The target is a class I SAM-dependent methyltransferase from Actinomycetes.

Target sequence: DLDRVHALDERYDVVMLTAVWMHLDQAQRERAMARVAPLVRPGGLIALSLRHGPVPAGRRMFDVTAAETRALARRHGLETILESQGVSLLGGPAVWWDRLAFRSQR

Starting minibinder: QKQQNSPPRVALIFNPGFTPEEAKKYYKENAPFYKNTMSMYKYMRAKEEKKKKKKKGKKKKGSDDEDEDIEYVILLQ

Here is the predicted structure of the unmutated complex.
């Protein structure tokens, strides 16, 4: 969870969410974006990855779309500036990624 | 007060439910995109700095900007 990020009370030039987003349900994603967006300085960037593909045994993962993620970020003052898709090089067949970076508006 | 002379601060947020090996794997899988993100950030900051210096009439003098001037903060949540 991202609840502990609030306790740092600091701003960053870039925030990178590594393998976090795929473990959040919809309500958790709403809360996470609300907590992460203020951590980035005006004009700074947030990057995240969306994993698509079969869910490994014993893991709870959500197949979250790029469109939903872009819309959520925009509601929090974040504009999409980078976007890419690629097959997984390390995760085995049928795994692929959407990757997004957002720029904070002031 | 002082201008922003400190290196850029980057927060790396990981899922605490992963083993260290899984965390490394996911980071390595996505590292090229994270590097692109850092490059874009540096480009945008340099472009803004050039606009301010062009207003003063200074010529730019390029040195290589290295990523090693980045302060990383690792957050396991």
């Amino acid at each position: 969870d991202l609840d502990r990020v609030h306790a740092l009370d600091e701003r960053y030039d870039v925030v990178m969410l590594t393998a976090v987003w795929m473990h959040l349900d919809q309500a958790q994603r709403e809360r996470a974006m609300a907590r992460v967006a203020p951590l980035v300085r005006p004009g700074g960037l947030i990057a995240l990855s969306l994993r698509h593909g079969p869910v490994p045994a014993g893991r709870r993962m959500f197949d979250v779309t790029a469109a939903e993620t872009r819309a959520l970020a925009r509601r929090h003052g974040l504009e999409t500036i980078l976007e890419s898709q690629g097959v997984s090089l390390l995760g085995g067949p049928a795994v692929w990624w959407d990757r997004l970076a957002f720029r904070s508006q002031r | 007060q002082k201008q922003q002379n400190s290196p850029p601060r980057v927060a790396l947020i990981f899922n605490p439910g992963f083993t260290p090996e899984e965390a490394k794997k996911y980071y390595k899988e996505n590292a090229p995109f994270y590097k692109n993100t850092m490059s874009m950030y540096k480009y945008m900051r340099a472009k803004e700095e050039k606009k301010k210096k062009k207003k003063k009439g200074k010529k730019k003098k390029g040195s290589d900007d290295e990523d090693e001037d980045i302060e990383y903060v690792i957050l396991l949540q």

Every structure and binding outcome here comes from computation rather than experiment.

## Step 1: F33N/M44W

On the binder's helix, Phe33 rests against target Leu82, Arg99, Leu100 and Ala101, and Met44 against target Leu45 and Arg103. Is F33N/M44W predicted to be harmful or helpful?

Result: Harmful, apparently. Asn33 keeps only target Arg99, now with a hydrogen bond, Trp44 meets target Ile81 instead of Met44's partners, and the binder shifts. Lost nonpolar contact at either position could be responsible.

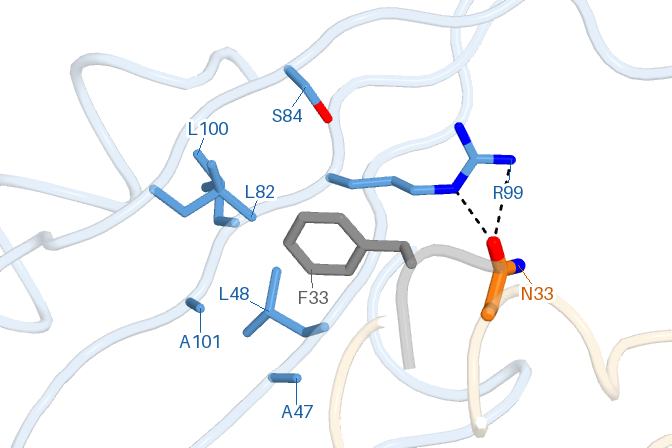
F33N beside target Leu82, Arg99, Leu100 and Ala101, with the old side chain gray, the new one orange and target residues blue. In every panel, a dashed line is a polar contact in that particular model; some don't hold up in repeat predictions, and the text doesn't count them.

## Step 2: Q4A/P8H

In the binder's opening loop, Gln4 has no lasting target contact, while Pro8 touches target Asp13. Does Q4A/P8H compromise predicted recognition of the target?

Result: Yes, it is compromised. Ala4 stays unengaged and His8 still touches target Asp13, so the contacts offer no explanation. Proline's rigidity may steady the binder strand that follows.

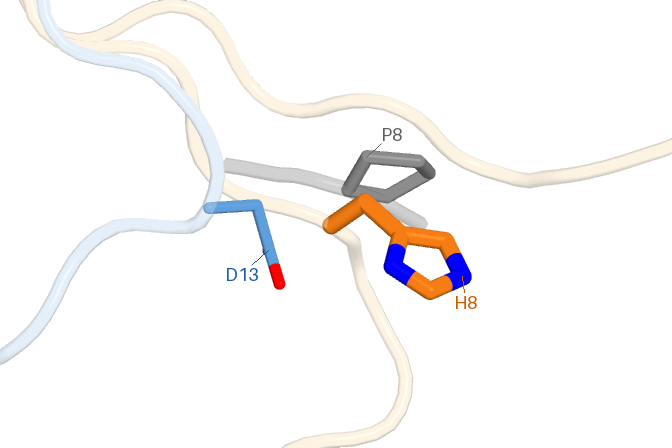
P8H beside target Asp13.

## Step 3: N30H/N36Q

On the binder's helix, Asn30 hydrogen-bonds to target Ser49 and Arg99, and Asn36 grazes target Leu82. How is N30H/N36Q predicted to fare against the current lead?

Result: It fares better and becomes the lead. His30 keeps the hydrogen bonds and lies against target Ser49 and Trp97, while the longer Gln36 reaches target Leu82 more fully. Either may help by adding contact without sacrificing polar partners.

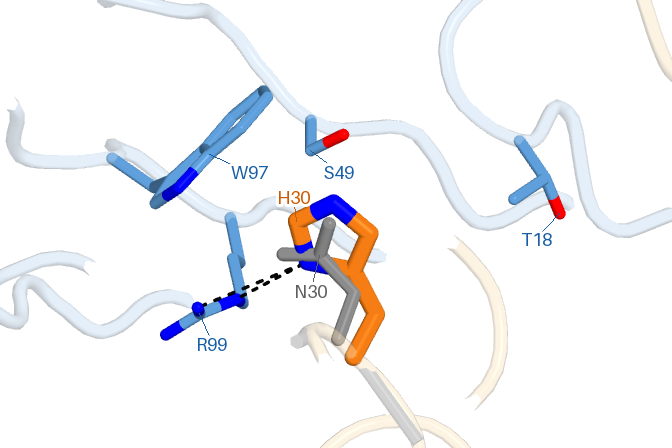
N30H among target Ser49, Trp97 and Arg99.

## Step 4: F18D/Y41M

Binder Phe18, in a loop, touches target Ala19. Binder Tyr41, on the helix, hydrogen-bonds to target Asp13 and touches Val14 and Leu45. Predicted gain, loss or no change from F18D/Y41M?

Result: Gain, and both mutations are carried forward. Asp18 forms a salt bridge with target Arg59. Met41 stays against target Asp13 and Val14 without the hydrogen bond, and binder Arg45 and Glu48 pair with target Asp13 and Arg41, respectively. Better charge pairing plausibly contributes, though the mutations' shares are unknown.

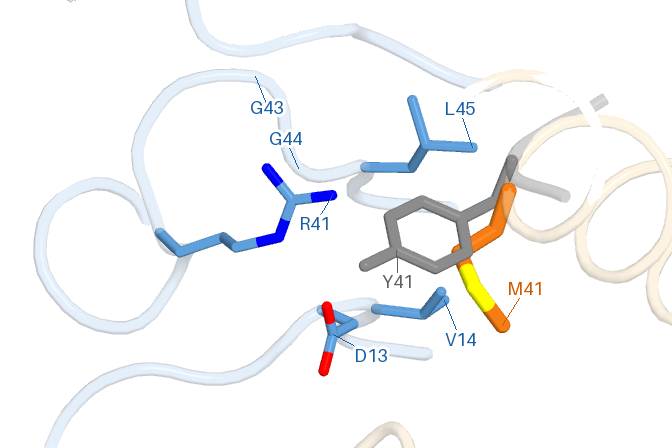
Y41M near target Asp13, Val14, Arg41 and Leu45.

## Step 5: L76Y/Q77N

At the binder's tail, Leu76 brushes target Val5 and Gln77 touches target Asp1. Does L76Y/Q77N make a better or a worse predicted binder?

Result: Neither; it stays comparable, and the lead stands. Tyr76 finds no consistent partner and Asn77 only skims target Val20, suggesting that these tail contacts contribute little.

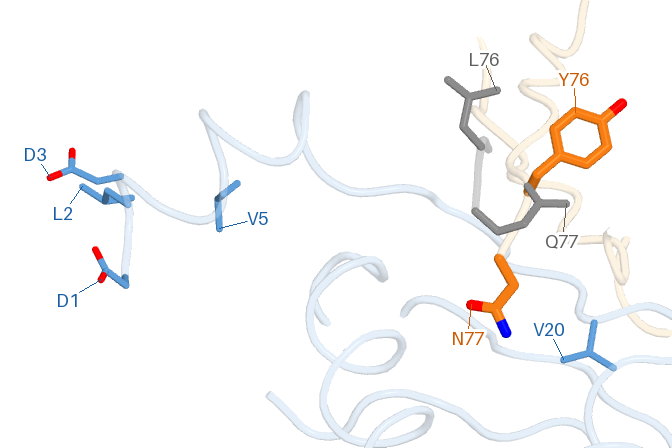
L76Y/Q77N with target Asp1, Val5 and Val20.

## Step 6: F33L/Q77K

Binder Phe33 covers target Leu82, Arg99, Leu100 and Ala101, and the binder's terminal Gln77 touches target Asp1. Would F33L/Q77K be expected to raise or lower binding?

Result: Lower it, most likely, and by a lot. Leu33 reaches only target Ala47 and Arg99, Lys77 has no stable contact, and binder Met40 leaves target Leu82. Hydrophobicity alone may not replace a broad, flat ring here, although Lys77 could share the blame.

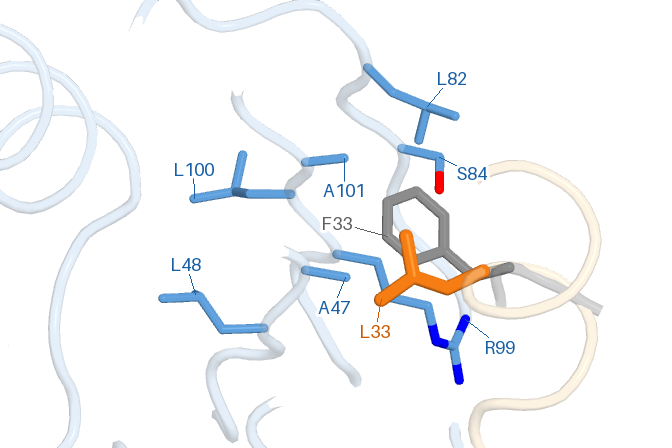
F33L with target Ala47, Leu82, Arg99, Leu100 and Ala101.

## Step 7: Y27F/Q77N

Tyr27, on the binder's helix, lightly touches target Met16 and Thr18, while binder Gln77 meets target Asp1. Is Y27F/Q77N harmful or helpful in the prediction?

Result: Neither, apparently, so the lead is unchanged. Phe27 makes the same faint contacts, and Asn77 grazes target Arg35. The tyrosine hydroxyl seems dispensable.

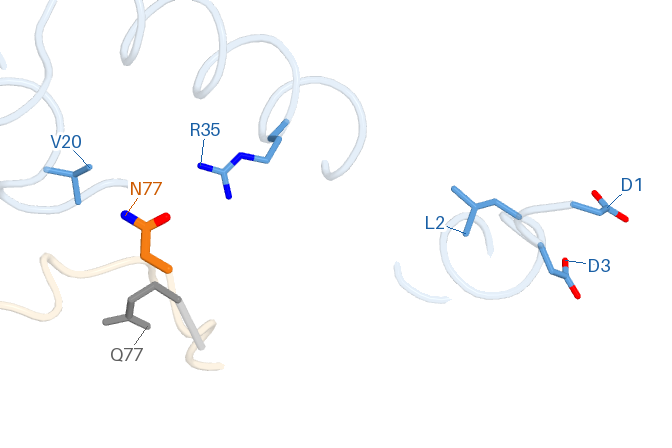
Q77N with target Asp1, Val20 and Arg35.

## Step 8: T37V/M38I

On the binder's helix, Thr37 sits against target Leu45, and Met38 against target Val14 and Met16. Is T37V/M38I predicted to compromise recognition?

Result: No, recognition improves, and this becomes the lead. Val37 touches target Ala47 as well as Leu45, while Ile38 retains only target Met16. Replacing threonine's hydroxyl with a methyl plausibly suits these nonpolar target strands, but neither mutation is tested alone.

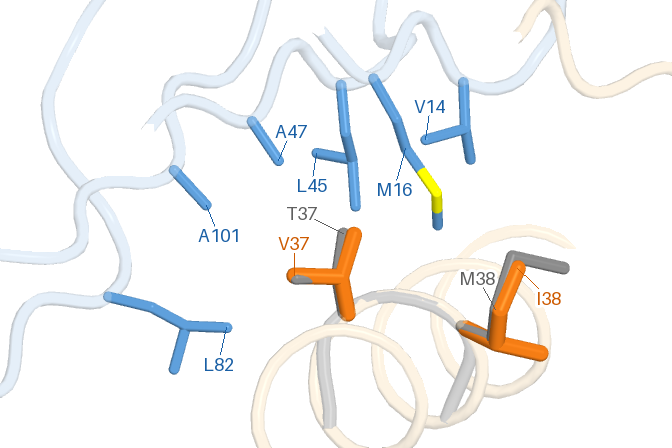
T37V/M38I against target Val14, Met16, Leu45 and Ala47.

## Step 9: H30N/Q77N

Binder His30 hydrogen-bonds to target Ser49 and Arg99 and lies against them and Trp97. Binder Gln77 now just brushes target Asp1 and Leu2. How does H30N/Q77N compare with the current lead in the prediction?

Result: It fares worse. Asn30 keeps the hydrogen bonds but fits less closely against target Ser49, binder Glu29 loses its salt bridge to target Arg99, and Asn77 skims target Arg35. Since Q77N appears in the neutral steps 5 and 7, losing the histidine ring is the likelier cause.

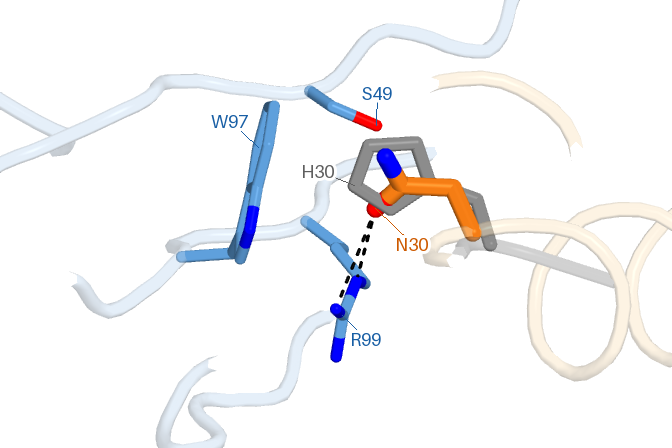
H30N among target Ser49, Trp97 and Arg99.

## Step 10: V10P/F14H

Binder Val10 touches target Val14 and Met16 from a strand that pairs with the target's sheet. Just beyond it, binder Phe14 touches target Thr18. Is the prediction for V10P/F14H a gain, a loss or no change?

Result: A large loss. Neither new residue holds a target contact, the binder moves, and its Pro8 and Arg9 lose contacts too. Proline lacks a backbone NH and fits strands poorly, so it probably disrupts the pairing, though His14 may contribute.

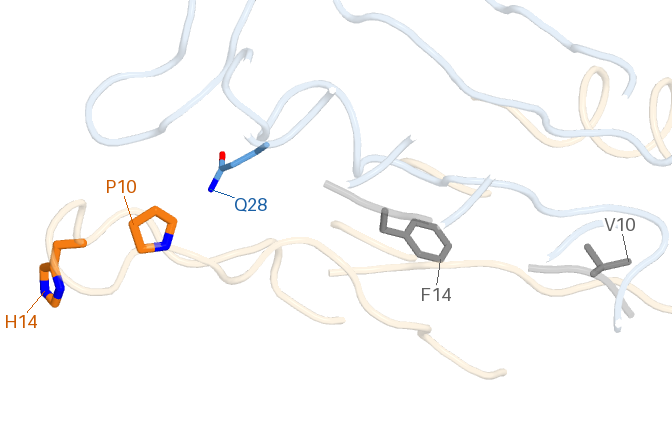
V10P/F14H with target Gln28, the old binder overlaid on the new pose.

## Step 11: F33R/Q36M

Binder Phe33 lies against target Arg99, Leu100 and Ala101, while binder Gln36 now only grazes target Leu82. Does F33R/Q36M yield a better or a worse predicted binder?

Result: A worse binder. Arg33 hydrogen-bonds to target Ser84 and stays beside Arg99 but gives up Leu100 and Ala101. Met36 settles against target Leu82. The new contacts seemingly cannot replace the ring, and positive charge beside target Arg99 may add a cost.

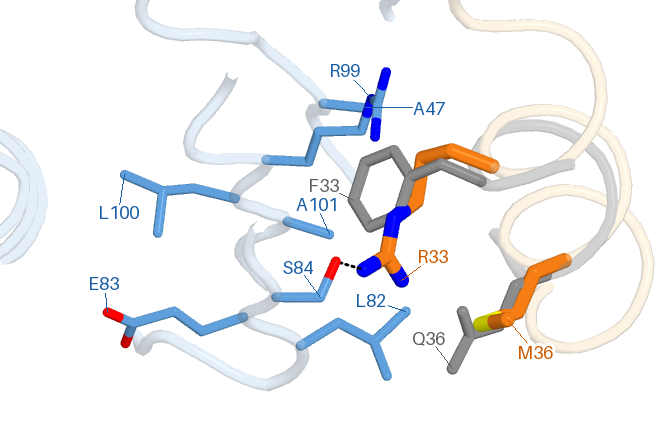
F33R/Q36M with target Leu82, Ser84, Arg99, Leu100 and Ala101.

## Step 12: A11K/M44I

Ala11, in the binder's pairing strand, touches target Tyr12 and Val15 and makes backbone hydrogen bonds with Val14 and Met16. Binder Met44 touches target Leu45 and Arg103. Should A11K/M44I raise or lower predicted binding?

Result: Probably neither, and the lead stays. Lys11 preserves alanine's contacts and adds target Leu39, while Ile44 keeps methionine's partners. Backbone pairing may matter more than side-chain size at binder position 11.

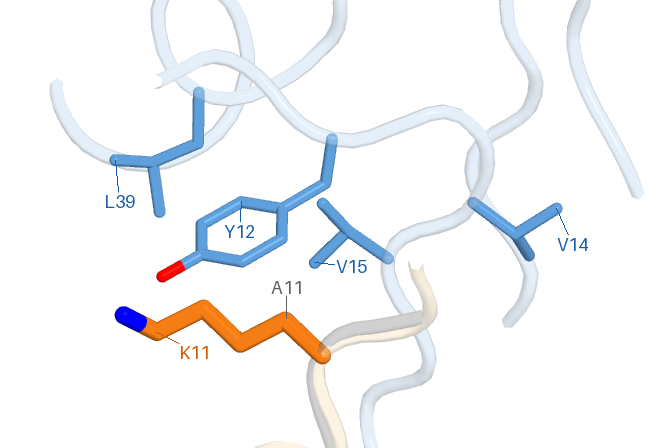
A11K with target Tyr12, Val14, Val15 and Leu39.

## Step 13: P8R/R9H

Binder Pro8 touches target Asp13. Binder Arg9 begins the strand, forming a salt bridge with target Glu10, touching Tyr12 and hydrogen-bonding through its backbone to Asp13 and Val14. Is P8R/R9H predicted to harm or help?

Result: It harms, apparently by a wide margin. Arg8 still touches target Asp13, and His9 loses only the salt bridge. So small a change in contacts hardly explains the drop. As in step 2, removing proline may loosen the strand's entrance.

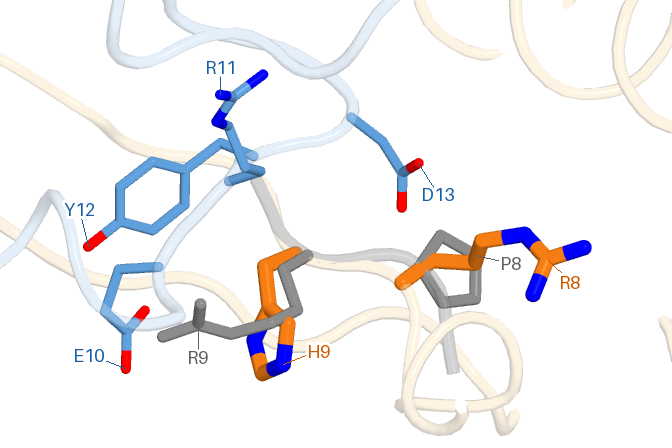
P8R/R9H beside target Glu10, Tyr12 and Asp13.

## Step 14: F14Y/F33V

The binder's loop residue Phe14 touches target Thr18, and its Phe33 covers target Arg99, Leu100 and Ala101. Does F14Y/F33V compromise modelled recognition?

Result: Yes, recognition suffers. Tyr14 only brushes target Thr18 and Val20, Val33 retains just target Arg99, and binder Val37 loses target Ala47. Valine is probably too small to span the patch, although the looser contact at position 14 could also matter.

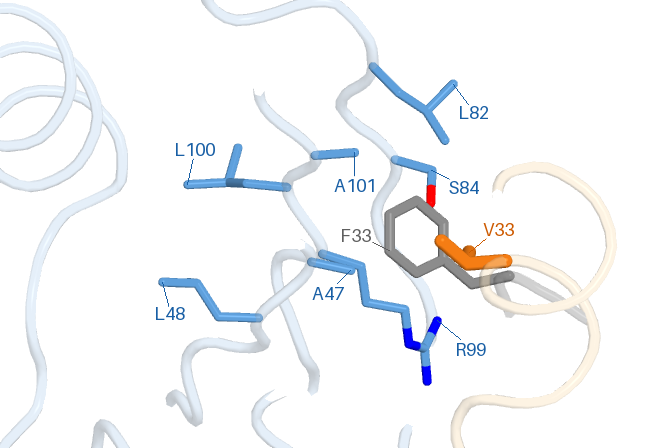
F33V with target Ala47, Arg99, Leu100 and Ala101.

## Step 15: E22L/R45N

On the binder's helix, Glu22 forms a salt bridge with target Arg59, and Arg45 with target Asp13. How is E22L/R45N expected to fare against the current lead?

Result: About equally, so the lead remains. Leu22 lightly touches target Arg59 and Leu90, and Asn45 hydrogen-bonds to target Arg41. Both salt bridges seem expendable, perhaps because binder Asp18 also pairs with target Arg59 and new contacts compensate.

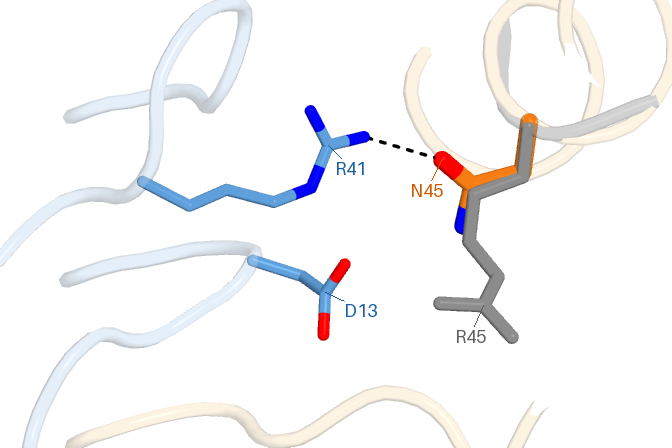
R45N between target Asp13 and Arg41.

## Step 16: F33E/Q77K

Binder Phe33 spans target Arg99, Leu100 and Ala101, and binder Gln77 skims target Asp1 and Leu2. Computed gain, loss or no change from F33E/Q77K?

Result: Loss. Glu33 forms a salt bridge with target Arg99 but abandons Leu100 and Ala101, while Lys77 grazes target Arg35. Binder His30 and Val37 also lose contacts. Even a complementary charge seems a poor trade for the ring's coverage.

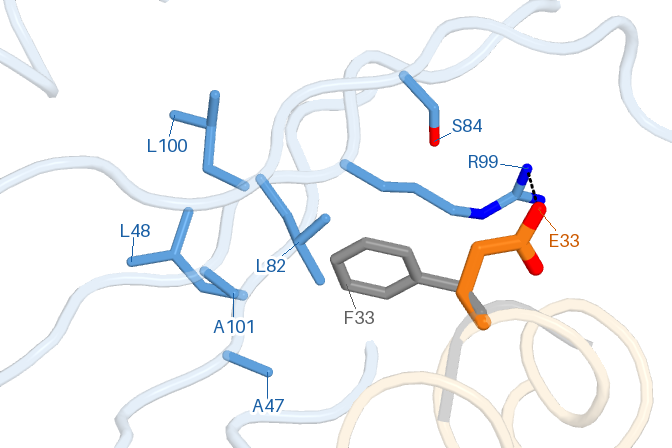
F33E with target Arg99, Leu100 and Ala101.

## Step 17: R9K/M40Q

Binder Arg9 combines strand pairing and contact with target Tyr12 with a salt bridge to target Glu10. Met40, on the binder's helix, touches target Leu45 and Leu82. Is R9K/M40Q predicted to make the binder better or worse?

Result: Neither; it is comparable, and the lead holds. Lys9 loses the salt bridge but keeps the rest, and Gln40 retains only target Leu45. Losing that bridge is therefore unlikely to explain step 13 by itself.

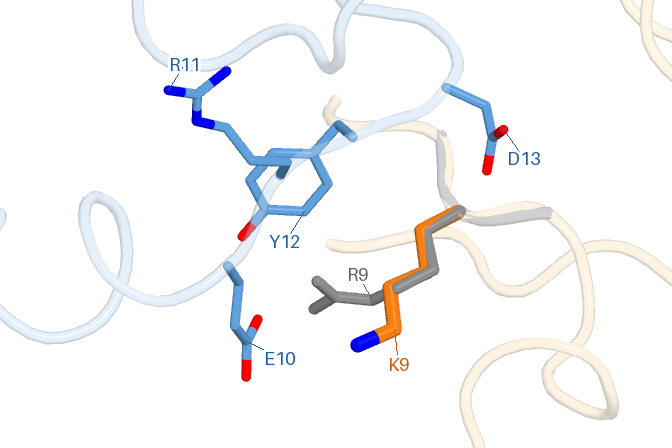
R9K beside target Glu10, Tyr12 and Asp13.

## Step 18: E29D/R45Q

Glu29, on the binder's helix, hydrogen-bonds to target Ser88 and the backbone of Leu89 and Leu90, touches Trp97 and forms a salt bridge with Arg99. Binder Arg45 pairs with target Asp13. Would E29D/R45Q be expected to raise or lower binding?

Result: Lower it, most likely. Asp29 keeps the salt bridge and hydrogen-bonds to target Trp97 but no longer reaches Leu90. Gln45 hydrogen-bonds to target Asp13. Because step 15 tolerates losing Arg45, the shorter acid is the likelier cause.

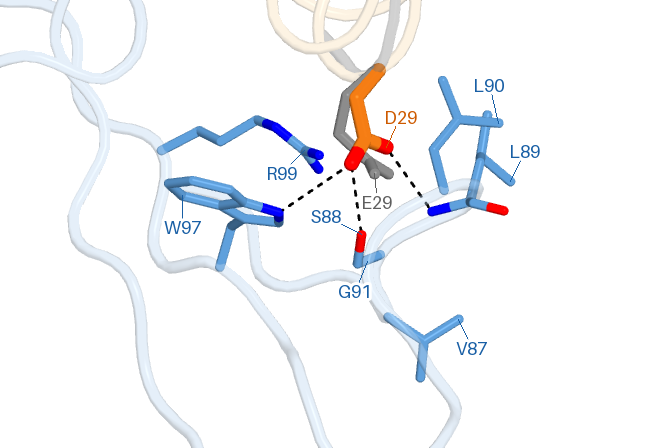
E29D with target Ser88, Leu89, Leu90, Trp97 and Arg99.

## What this target wants

The best design is the lead from step 8, carrying F18D/N30H/N36Q/T37V/M38I/Y41M. It is predicted to bind far better than the start, with a confidently modelled interface.

Final sequence: QKQQNSPPRVALIFNPGDTPEEAKKYYKEHAPFYKQVISMMKYMRAKEEKKKKKKKGKKKKGSDDEDEDIEYVILLQ

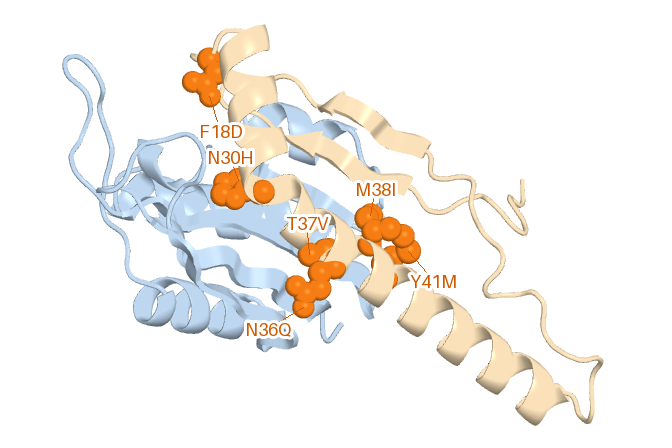
The final complex, with the target pale blue, the binder pale orange and side chains that differ from the start as orange spheres.

Because mutations come in pairs, single-position preferences are inferences. The predictions favor an intact binder strand at positions 9 to 13, paired with target Asp13 to Thr18. They favor keeping Pro8 before it, Val10 within it and Phe14 after it, and avoiding proline inside it.

On the binder's helix, they favor Glu29, long enough to reach the target's Ser88 to Leu90 loop, and His30, which offers both hydrogen bonds and a ring near target Ser49, Trp97 and Arg99. Binder position 33 appears to need phenylalanine's broad surface over target Arg99 to Ala101, since every variant with a smaller, polar or charged replacement fares worse.

Nonpolar binder residues at 37, 38 and 41 suit the target's Val14, Met16, Leu45 and Ala47, and an acid at binder position 18 complements target Arg59. Binder positions 11, 22, 27, 40, 45, 76 and 77 look more forgiving. Above all, the predictions argue against trading strand pairing or the Phe33 ring for an extra polar contact.